# Changes to an antibody Fv against SecA

The target was preprotein translocase subunit SecA from Bacillales.

Target sequence: MFAVHFMEKNMVILTQVLRDIPSIDDDLKIKGRKGKVINVQETEENGIQVQVEFEKVVDKSKTSVKDLGKKKRK

Starting Fv, numbered sequentially along each chain: VH: EVQLVQSGAEVKKPGASVKVSCKASGYFYTNDAIHWVRQAPGQGLEWIGGIFPVFELEFYRRKFQGRVTMTADTSTSTVYMELSSLRSEDTAVYYCARVNEIDPDKHYWGQGTLVTVSS VL: DVQVTQSPSSLSASVGDRVTITCRSSESLLLSNGKNYLSWYLHKPGKAPQLLIYEASTRKSGVPDRFSGSGSGTDFTLTISSLQPEDFATYYCQQYRFTNRTFGQGTKVEIK

Structure prediction before any mutation:
């Protein structure tokens, strides 16, 4: 078993004991936030750091009204 | 004695959603996970996903990502799996299983829930 | 995804027979901690699956001694040393080294 530290931009957001190690491209949710594993690194003494890239949340109700006249960016 | 009790059988039409509950005896601990596994008629067992209820960590099988949502209510020791946009191929018996990450011998199954998707 | 393939798909046997079922994984299930992340399950119609073996060779509490698991890496074997009437069922191997767990397609053990 491993102490797995789930990280967002070098900040640990969750630590969970797992029997297995997450793999790059694994899909997960942490406290309702949908994300993907982008890096896995072993650290000292059964420590594992897992970097997670979370999906950007787009509020379509706000976007539909306020962004109608905006020029699309690249 | 640890038991998992699942909700009863469901009949659904294509396009609908179904939500299956799995009630555990006792509290969920930080190292407890609930996994969901199904078996369609004439098929083998298929893993759907798993949830660690206490810290709300969820993993999903890729083919189900976007159609499956797992939630937990730790105050009632209950986990839910909701499958949306149902198709006839989703007809199966759905099982929950409780697994402890520290002690693999602590491994328990629910009785199964038949979900039938037919027009 | 990691493929796990069982052999045979079905077999017929008599009470008292020795039964051997194999499981092959497309990727190694041996992790850096020296453990093989493979389980064996028994499944009967109308019943929940039942864990027999975890970590390739460790018998779950309450599982009879006639069940044993062996193998490492990609090749694994479940052996039933002396088949009993209650052992007629479908058996599955499952890999759990990777988050996307996969089961073998099953081996049905039928009475001869």
């Amino acid at each position: 078993m491993f102490a797995v530290h789930f990280m967002e931009k070098n900040m640990v957001i969750l630590t969970q004991v797992l029997r297995d190690i997450p793999s790059i491209d694994d899909d997960l949710k942490i406290k309702g936030r949908k994300g993907k594993v982008i890096n896995v690194q072993e650290t000292e003494e059964n420590g594992i750091q897992v970097q997670v890239e979370f999906e950007k949340v787009v509020d379509k109700s706000k976007t539909s009204v306020k962004d109608l006249g905006k020029k699309k960016r690249k | 004695e640890v038991q998992l009790v699942q909700s009863g059988a469901e009949v659904k039409k294509p396009g609908a959603s179904v939500k299956v509950s799995c009630k555990a005896s006792g509290y969920f601990y930080t190292n407890d996970a609930i996994h969901w596994v199904r078996q369609a008629p004439g098929q083998g067992l298929e893993w759907i996903g798993g949830i660690f209820p206490v810290f709300e960590l969820e993993f999903y099988r890729r083919k189900f990502q976007g159609r499956v949502t797992m939630t937990a209510d730790t105050s009632t020791s209950t986990v839910y799996m909701e499958l949306s946009s149902l198709r006839s191929e989703d007809t199966a018996v759905y099982y929950c299983a409780r697994v402890n990450e520290i002690d693999p011998d602590k491994h328990y199954w629910g009785q199964g829930t038949l979900v039938t998707v037919s027009s | 995804d990691v493929q796990v393939t069982q052999s045979p798909s079905s077999l017929s046997a008599s009470v008292g027979d020795r039964v051997t079922i194999t499981c092959r994984s497309s990727e190694s299930l041996l992790l850096s901690n020296g453990k093989n992340y493979l389980s064996w399950y028994l499944h009967k119609p109308g019943k929940a699956p039942q864990l027999l073996i975890y970590e390739a060779s460790t018998r779950k509490s309450g599982v009879p001694d006639r069940f044993s698991g062996s193998g490492s890496g990609t090749d694994f074997t479940l052996t039933i040393s002396s088949l009993q009437p209650e052992d007629f069922a479908t058996y599955y191997c499952q890999q759990y080294r990777f988050t996307n767990r996969t089961f073998g397609q099953g081996t049905k053990v039928e009475i001869k």

Every structure here, like every gain, loss or unchanged result, was estimated by computation rather than measured.

## 1. Heavy-chain E101→T

Heavy-chain E101, in CDR-H3, lay against target L18 and near D20, and formed a salt bridge with target R19 and a hydrogen bond to its backbone. The mutant was predicted to bind far worse, so the starting design remained the template. No reliable pose emerged. Short, branched threonine may have been unable to reach this stretch of the target.

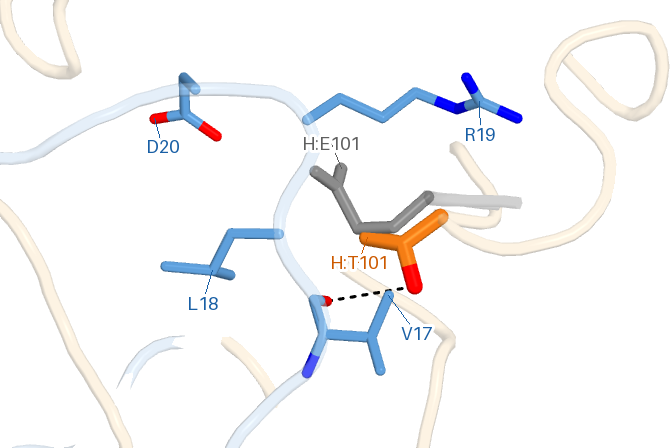
Heavy-chain E101→T, with the old side chain in gray, the new one in orange and target V17, L18, R19 and D20 in blue. Dashes in these pictures mark polar contacts in a single prediction; only those that persist from model to model count as bonds in the text.

## 2. Heavy-chain E58→H

In CDR-H2, heavy-chain E58 rested against target K29, their backbones hydrogen-bonded. The change was predicted to impair binding severely and was dropped. The complex could not be modelled with confidence. Histidine, bulky and lacking negative charge, perhaps made a poor neighbour for the lysine.

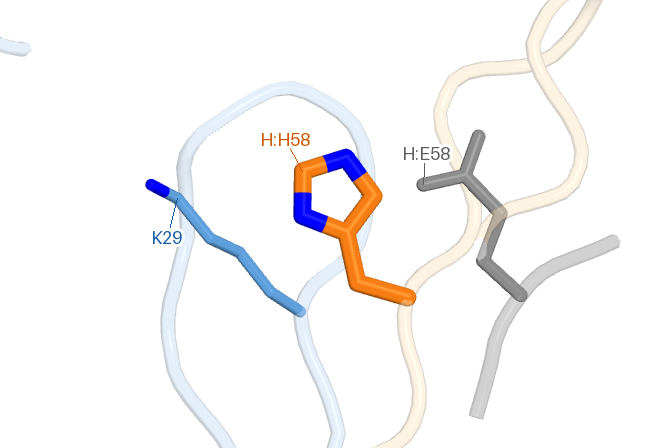
Heavy-chain E58→H beside target K29.

## 3. Heavy-chain F55→E

Heavy-chain F55, also in CDR-H2, leaned on target L14. The predicted effect was positive, and this mutant became the template.

The glutamate touched target Q16 and made a backbone hydrogen bond with target K31. Among other shifts, heavy-chain Y60 paired backbones with target D27 and heavy-chain F59 reached target P22, while light-chain N33 left target F2. An acid plausibly suited the nearby amide and lysine better than a phenyl ring did.

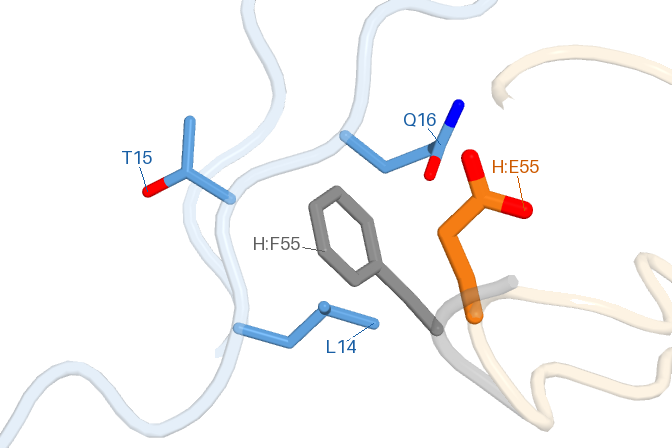
Heavy-chain F55→E with target L14, T15 and Q16.

## 4. Heavy-chain L57→D / light-chain Y37→F

Heavy-chain L57, in CDR-H2, nestled among target F6, L14, Q16 and I30. Light-chain Y37, in CDR-L1, touched target F2 and R19 and hydrogen-bonded to the backbone of target M1. The mutant was expected to be a much weaker binder and was discarded. It gave no trustworthy pose. Burying a charge in a largely hydrophobic patch seemed the likelier cause, but this mutant could not separate the changes.

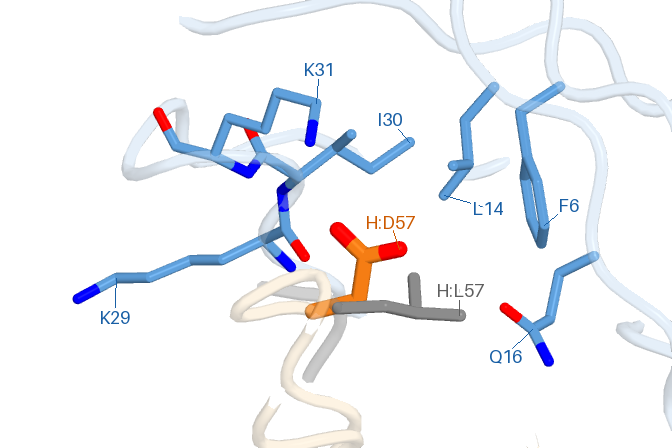
Heavy-chain L57→D, overlaid on the template's pose, with target F6, L14, Q16, K29, I30 and K31.

## 5. Heavy-chain V99→E / light-chain N100→Q

Heavy-chain V99, in CDR-H3, only grazed target R19, as light-chain N100, in CDR-L3, did target D26. Together the changes were predicted to improve binding, and both entered the template.

The glutamate formed a salt bridge with target R19, and the glutamine lay against target D26 and hydrogen-bonded to it. Light-chain Y96 also met target R19, though light-chain R101 now put a like charge near it. Longer polar side chains probably bridged gaps to complementary partners, but neither change could be credited alone.

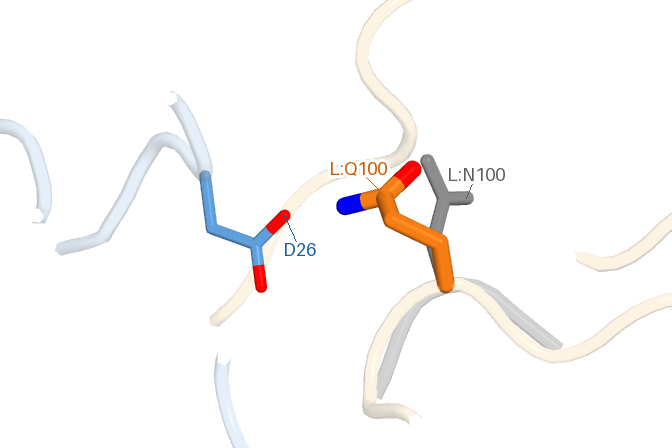
Light-chain N100→Q next to target D26.

## 6. Light-chain L31→V

Light-chain L31, in CDR-L1, touched target F2 and I21. Predicted binding was essentially unchanged, and the template kept leucine. Valine still met target F2 but lost I21, suggesting that the latter contact mattered little.

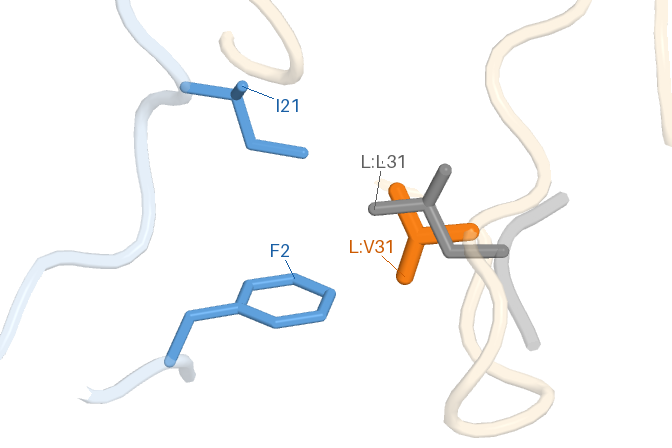
Light-chain L31→V with target F2 and I21.

## 7. Heavy-chain Y29→S

Heavy-chain Y29, in CDR-H1, had no consistent contact with the target. The mutant was predicted to bind better and became the template.

Serine made no lasting contact either. Heavy-chain T30 and F52 regained contacts with target Q16, heavy-chain N31 lost its hydrogen bond there, and heavy-chain E55 shifted from target Q16 to L14. The smaller residue may have let the loops resettle, but the contacts did not clearly explain the gain.

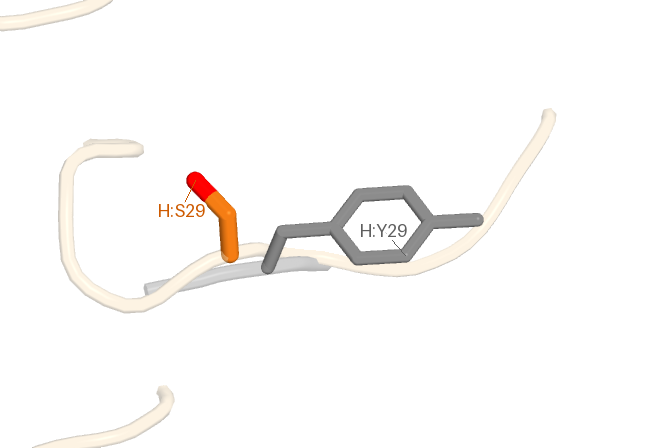
Heavy-chain Y29→S, with no target residue near enough to draw.

## 8. Light-chain L31→W

Light-chain L31, against target F2 and I21, was enlarged to tryptophan. The predicted effect was neutral, and the template stood. The ring kept both contacts and reached target E42 and I48. Light-chain S32 gained a hydrogen bond to target E42, while light-chain Y37 lost its bond to target M1. The extra surface apparently brought no net benefit.

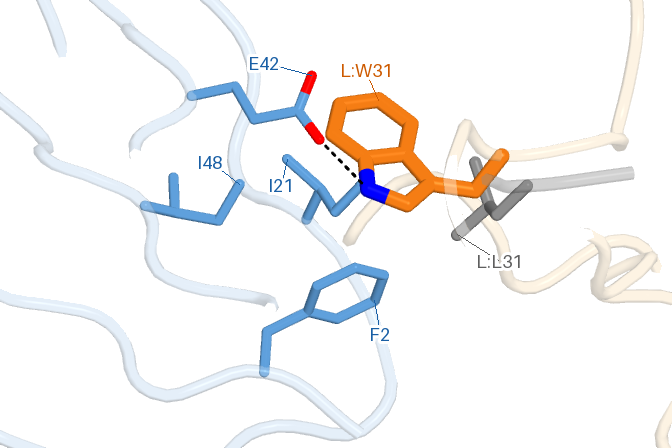
Light-chain L31→W among target F2, I21, E42 and I48.

## 9. Light-chain F98→W

Light-chain F98, in CDR-L3, brushed target D20, I21 and S23. The mutant was expected to bind about as well as the template and was not kept. Tryptophan made the same glancing contacts, although heavy-chain E101 recovered a salt bridge with target R19. Probably neither ring was buried enough to matter.

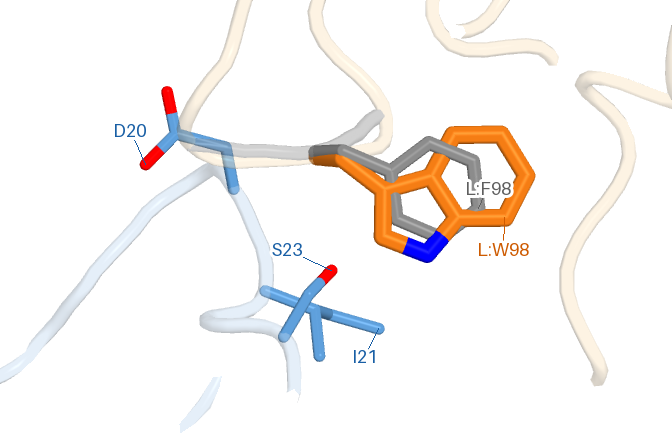
Light-chain F98→W near target D20, I21 and S23.

## 10. Heavy-chain E101→Y

In this template, heavy-chain E101 lay along target V17, L18 and R19, bonded to the arginine's backbone and sat near the like-charged target D20. Predicted binding held level, and glutamate stayed.

Tyrosine covered target L18, R19 and D20, with a backbone hydrogen bond to R19 and a new bond to D20. Heavy-chain Y60 lost its pairing with target D27. Set beside threonine, this suggested that reach mattered more here than charge.

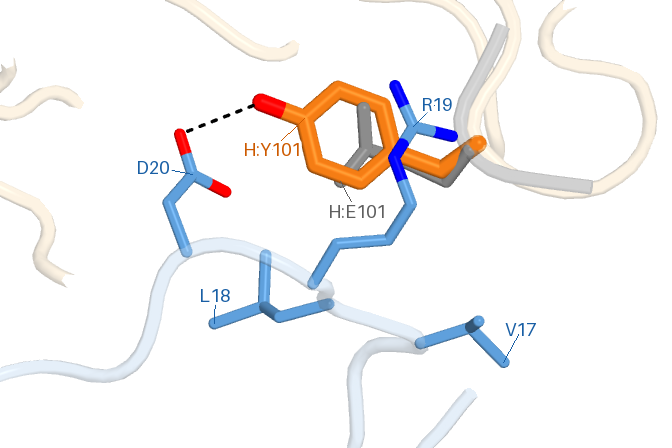
Heavy-chain E101→Y along target V17, L18, R19 and D20.

## 11. Heavy-chain E99→Q / light-chain L31→Y

Heavy-chain E99 formed a salt bridge with target R19, and light-chain L31 touched target F2 and I21. The pair was predicted neither to improve nor to impair binding and was left out.

Glutamine hydrogen-bonded to target R19, and tyrosine kept leucine's contacts while adding a hydrogen bond to target E42. Light-chain Y37 lost contacts with target M1 and R19. Either a neutral partner sufficed for the arginine, or the changes offset each other.

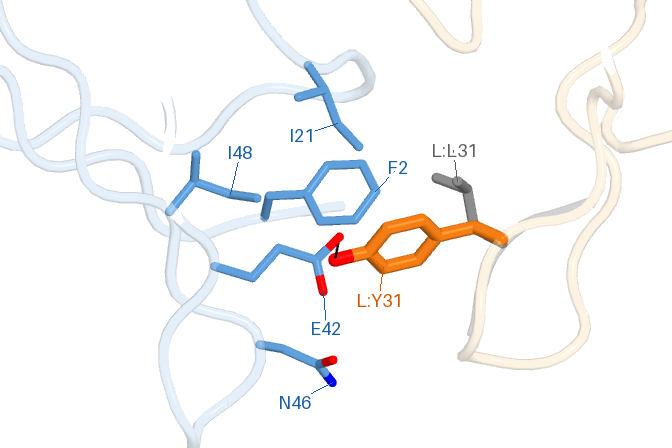
Light-chain L31→Y with target F2, I21, E42, N46 and I48.

## 12. Heavy-chain F59→V

Heavy-chain F59, in CDR-H2, sat against target F6, L18, P22 and L28. The mutant was expected to be a comparable binder, and the template kept phenylalanine. Valine only skimmed target D27 and L28, and heavy-chain Y60 lost touch with target K29. The contacts did not explain why losing so much packing was tolerated.

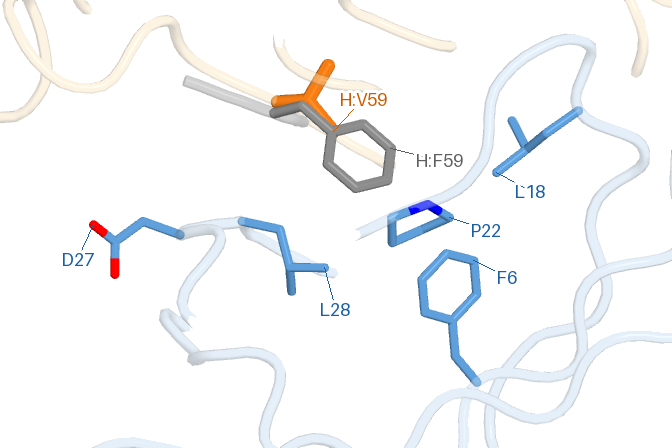
Heavy-chain F59→V with target F6, L18, P22, D27 and L28.

## 13. Heavy-chain E58→D / light-chain F98→L

Heavy-chain E58 lay against target K29 and paired with its backbone, while light-chain F98 lightly touched target D20, I21 and S23. The predicted effect was negligible, and neither change was adopted.

Aspartate kept those contacts and added a salt bridge with target K29, while leucine remained peripheral. Given the histidine result, a negative charge beside this lysine seemed more important than the acid's length.

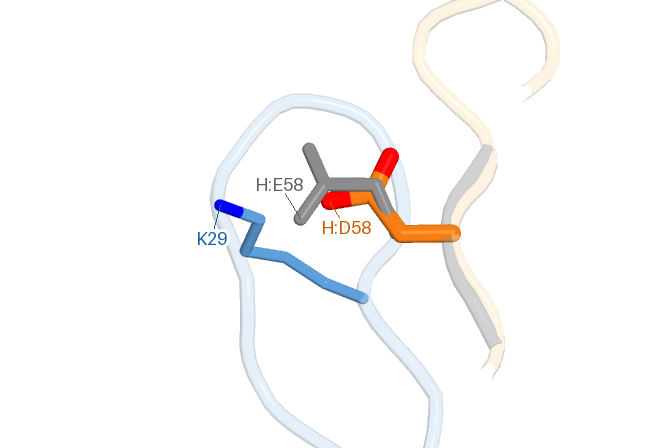
Heavy-chain E58→D beside target K29.

## 14. Heavy-chain E56→Q

Heavy-chain E56, in CDR-H2, rested on target K31 with a hydrogen bond between their backbones. The mutant was predicted to bind about equally well, leaving the template as it was. Glutamine preserved both interactions, so the charge appeared dispensable.

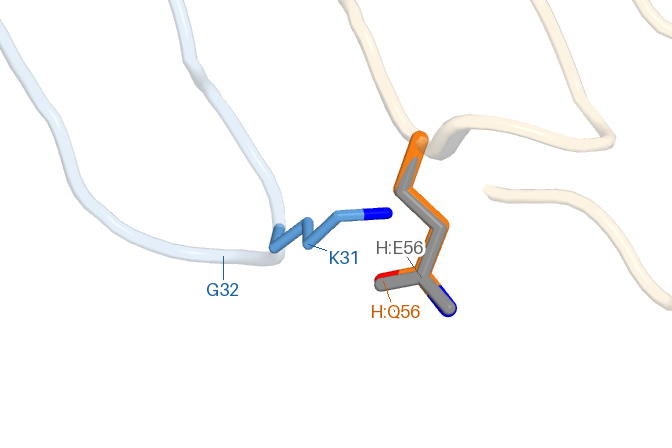
Heavy-chain E56→Q with target K31 and G32.

## 15. Light-chain Y37→F

Light-chain Y37, which touched target F2 and R19 and bonded to the backbone of target M1, was now changed alone. Predicted binding hardly moved, and tyrosine was retained. Phenylalanine kept the packing but lacked the hydroxyl for the hydrogen bond. This pointed to heavy-chain L57→D as the damaging change in mutant 4, although the templates differed.

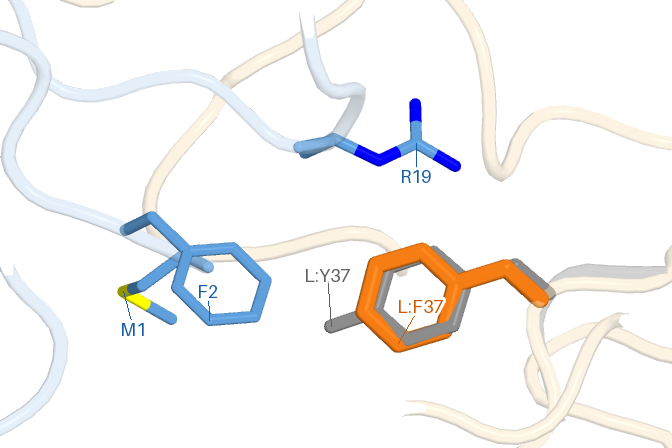
Light-chain Y37→F with target M1, F2 and R19.

## 16. Heavy-chain F52→M / heavy-chain L57→M

In CDR-H2, heavy-chain F52 touched target Q16 and L18, and heavy-chain L57 met target F6, L14, Q16 and I30. The mutant was predicted to bind worse and was rejected.

Both methionines kept these contacts, and heavy-chain M57 also reached target L18. However, heavy-chain E55 lost its contact with target L14 and a salt bridge with target K31, and heavy-chain Y60 lost its backbone bond to target D27. Flexible side chains may have supported the loop less well, though neither change was isolated.

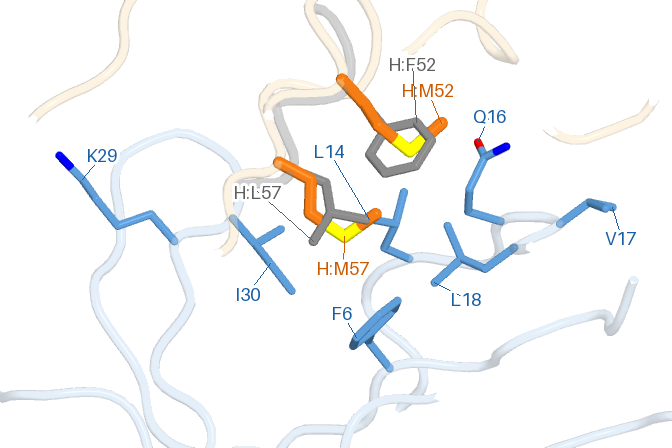
Heavy-chain F52→M / L57→M with target F6, L14, Q16, V17, L18, K29 and I30.

## The resulting design

The best design carried heavy-chain Y29→S / F55→E / V99→E and light-chain N100→Q. It was predicted to bind far better than the starting Fv, with a confidently modelled interface.

Final sequence: VH: EVQLVQSGAEVKKPGASVKVSCKASGYFSTNDAIHWVRQAPGQGLEWIGGIFPVEELEFYRRKFQGRVTMTADTSTSTVYMELSSLRSEDTAVYYCARENEIDPDKHYWGQGTLVTVSS VL: DVQVTQSPSSLSASVGDRVTITCRSSESLLLSNGKNYLSWYLHKPGKAPQLLIYEASTRKSGVPDRFSGSGSGTDFTLTISSLQPEDFATYYCQQYRFTQRTFGQGTKVEIK

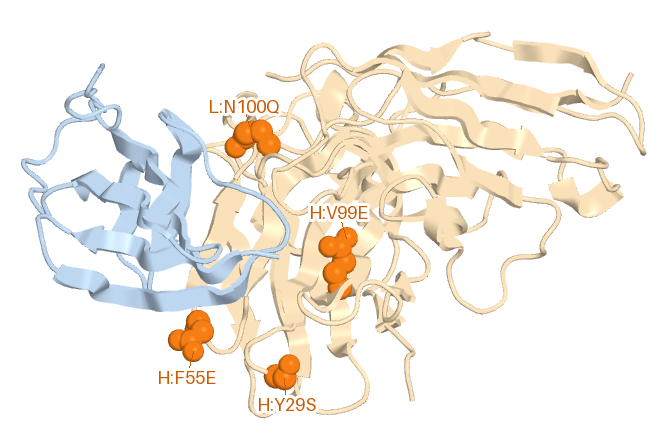
The final complex, with the target pale blue, the Fv pale orange and the changed side chains as orange spheres.

The predictions favored a heavy chain whose residues 56, 58 and 60 paired backbones with target K31, K29 and D27. Along this stretch they favored acids at heavy-chain 55 and 58, near the target lysines, and keeping heavy-chain F52 and L57 together against the largely hydrophobic face around target L14 and L18.

Around target R19, they favored a long polar partner at heavy-chain 99 and a far-reaching side chain, glutamate or tyrosine, at heavy-chain 101. Heavy-chain E99 was introduced only alongside light-chain Q100, so the two shared the credit. Away from the contact surface, serine was preferred to tyrosine at heavy-chain 29.

The changes to avoid, all in the heavy chain, were threonine at 101, histidine at 58, paired methionines at 52 and 57, and probably a charge at 57. Light-chain 31, 37 and 98 and heavy-chain 56 and 59 tolerated substitution, and added bulk at light-chain 31 or 98 brought no predicted gain in binding.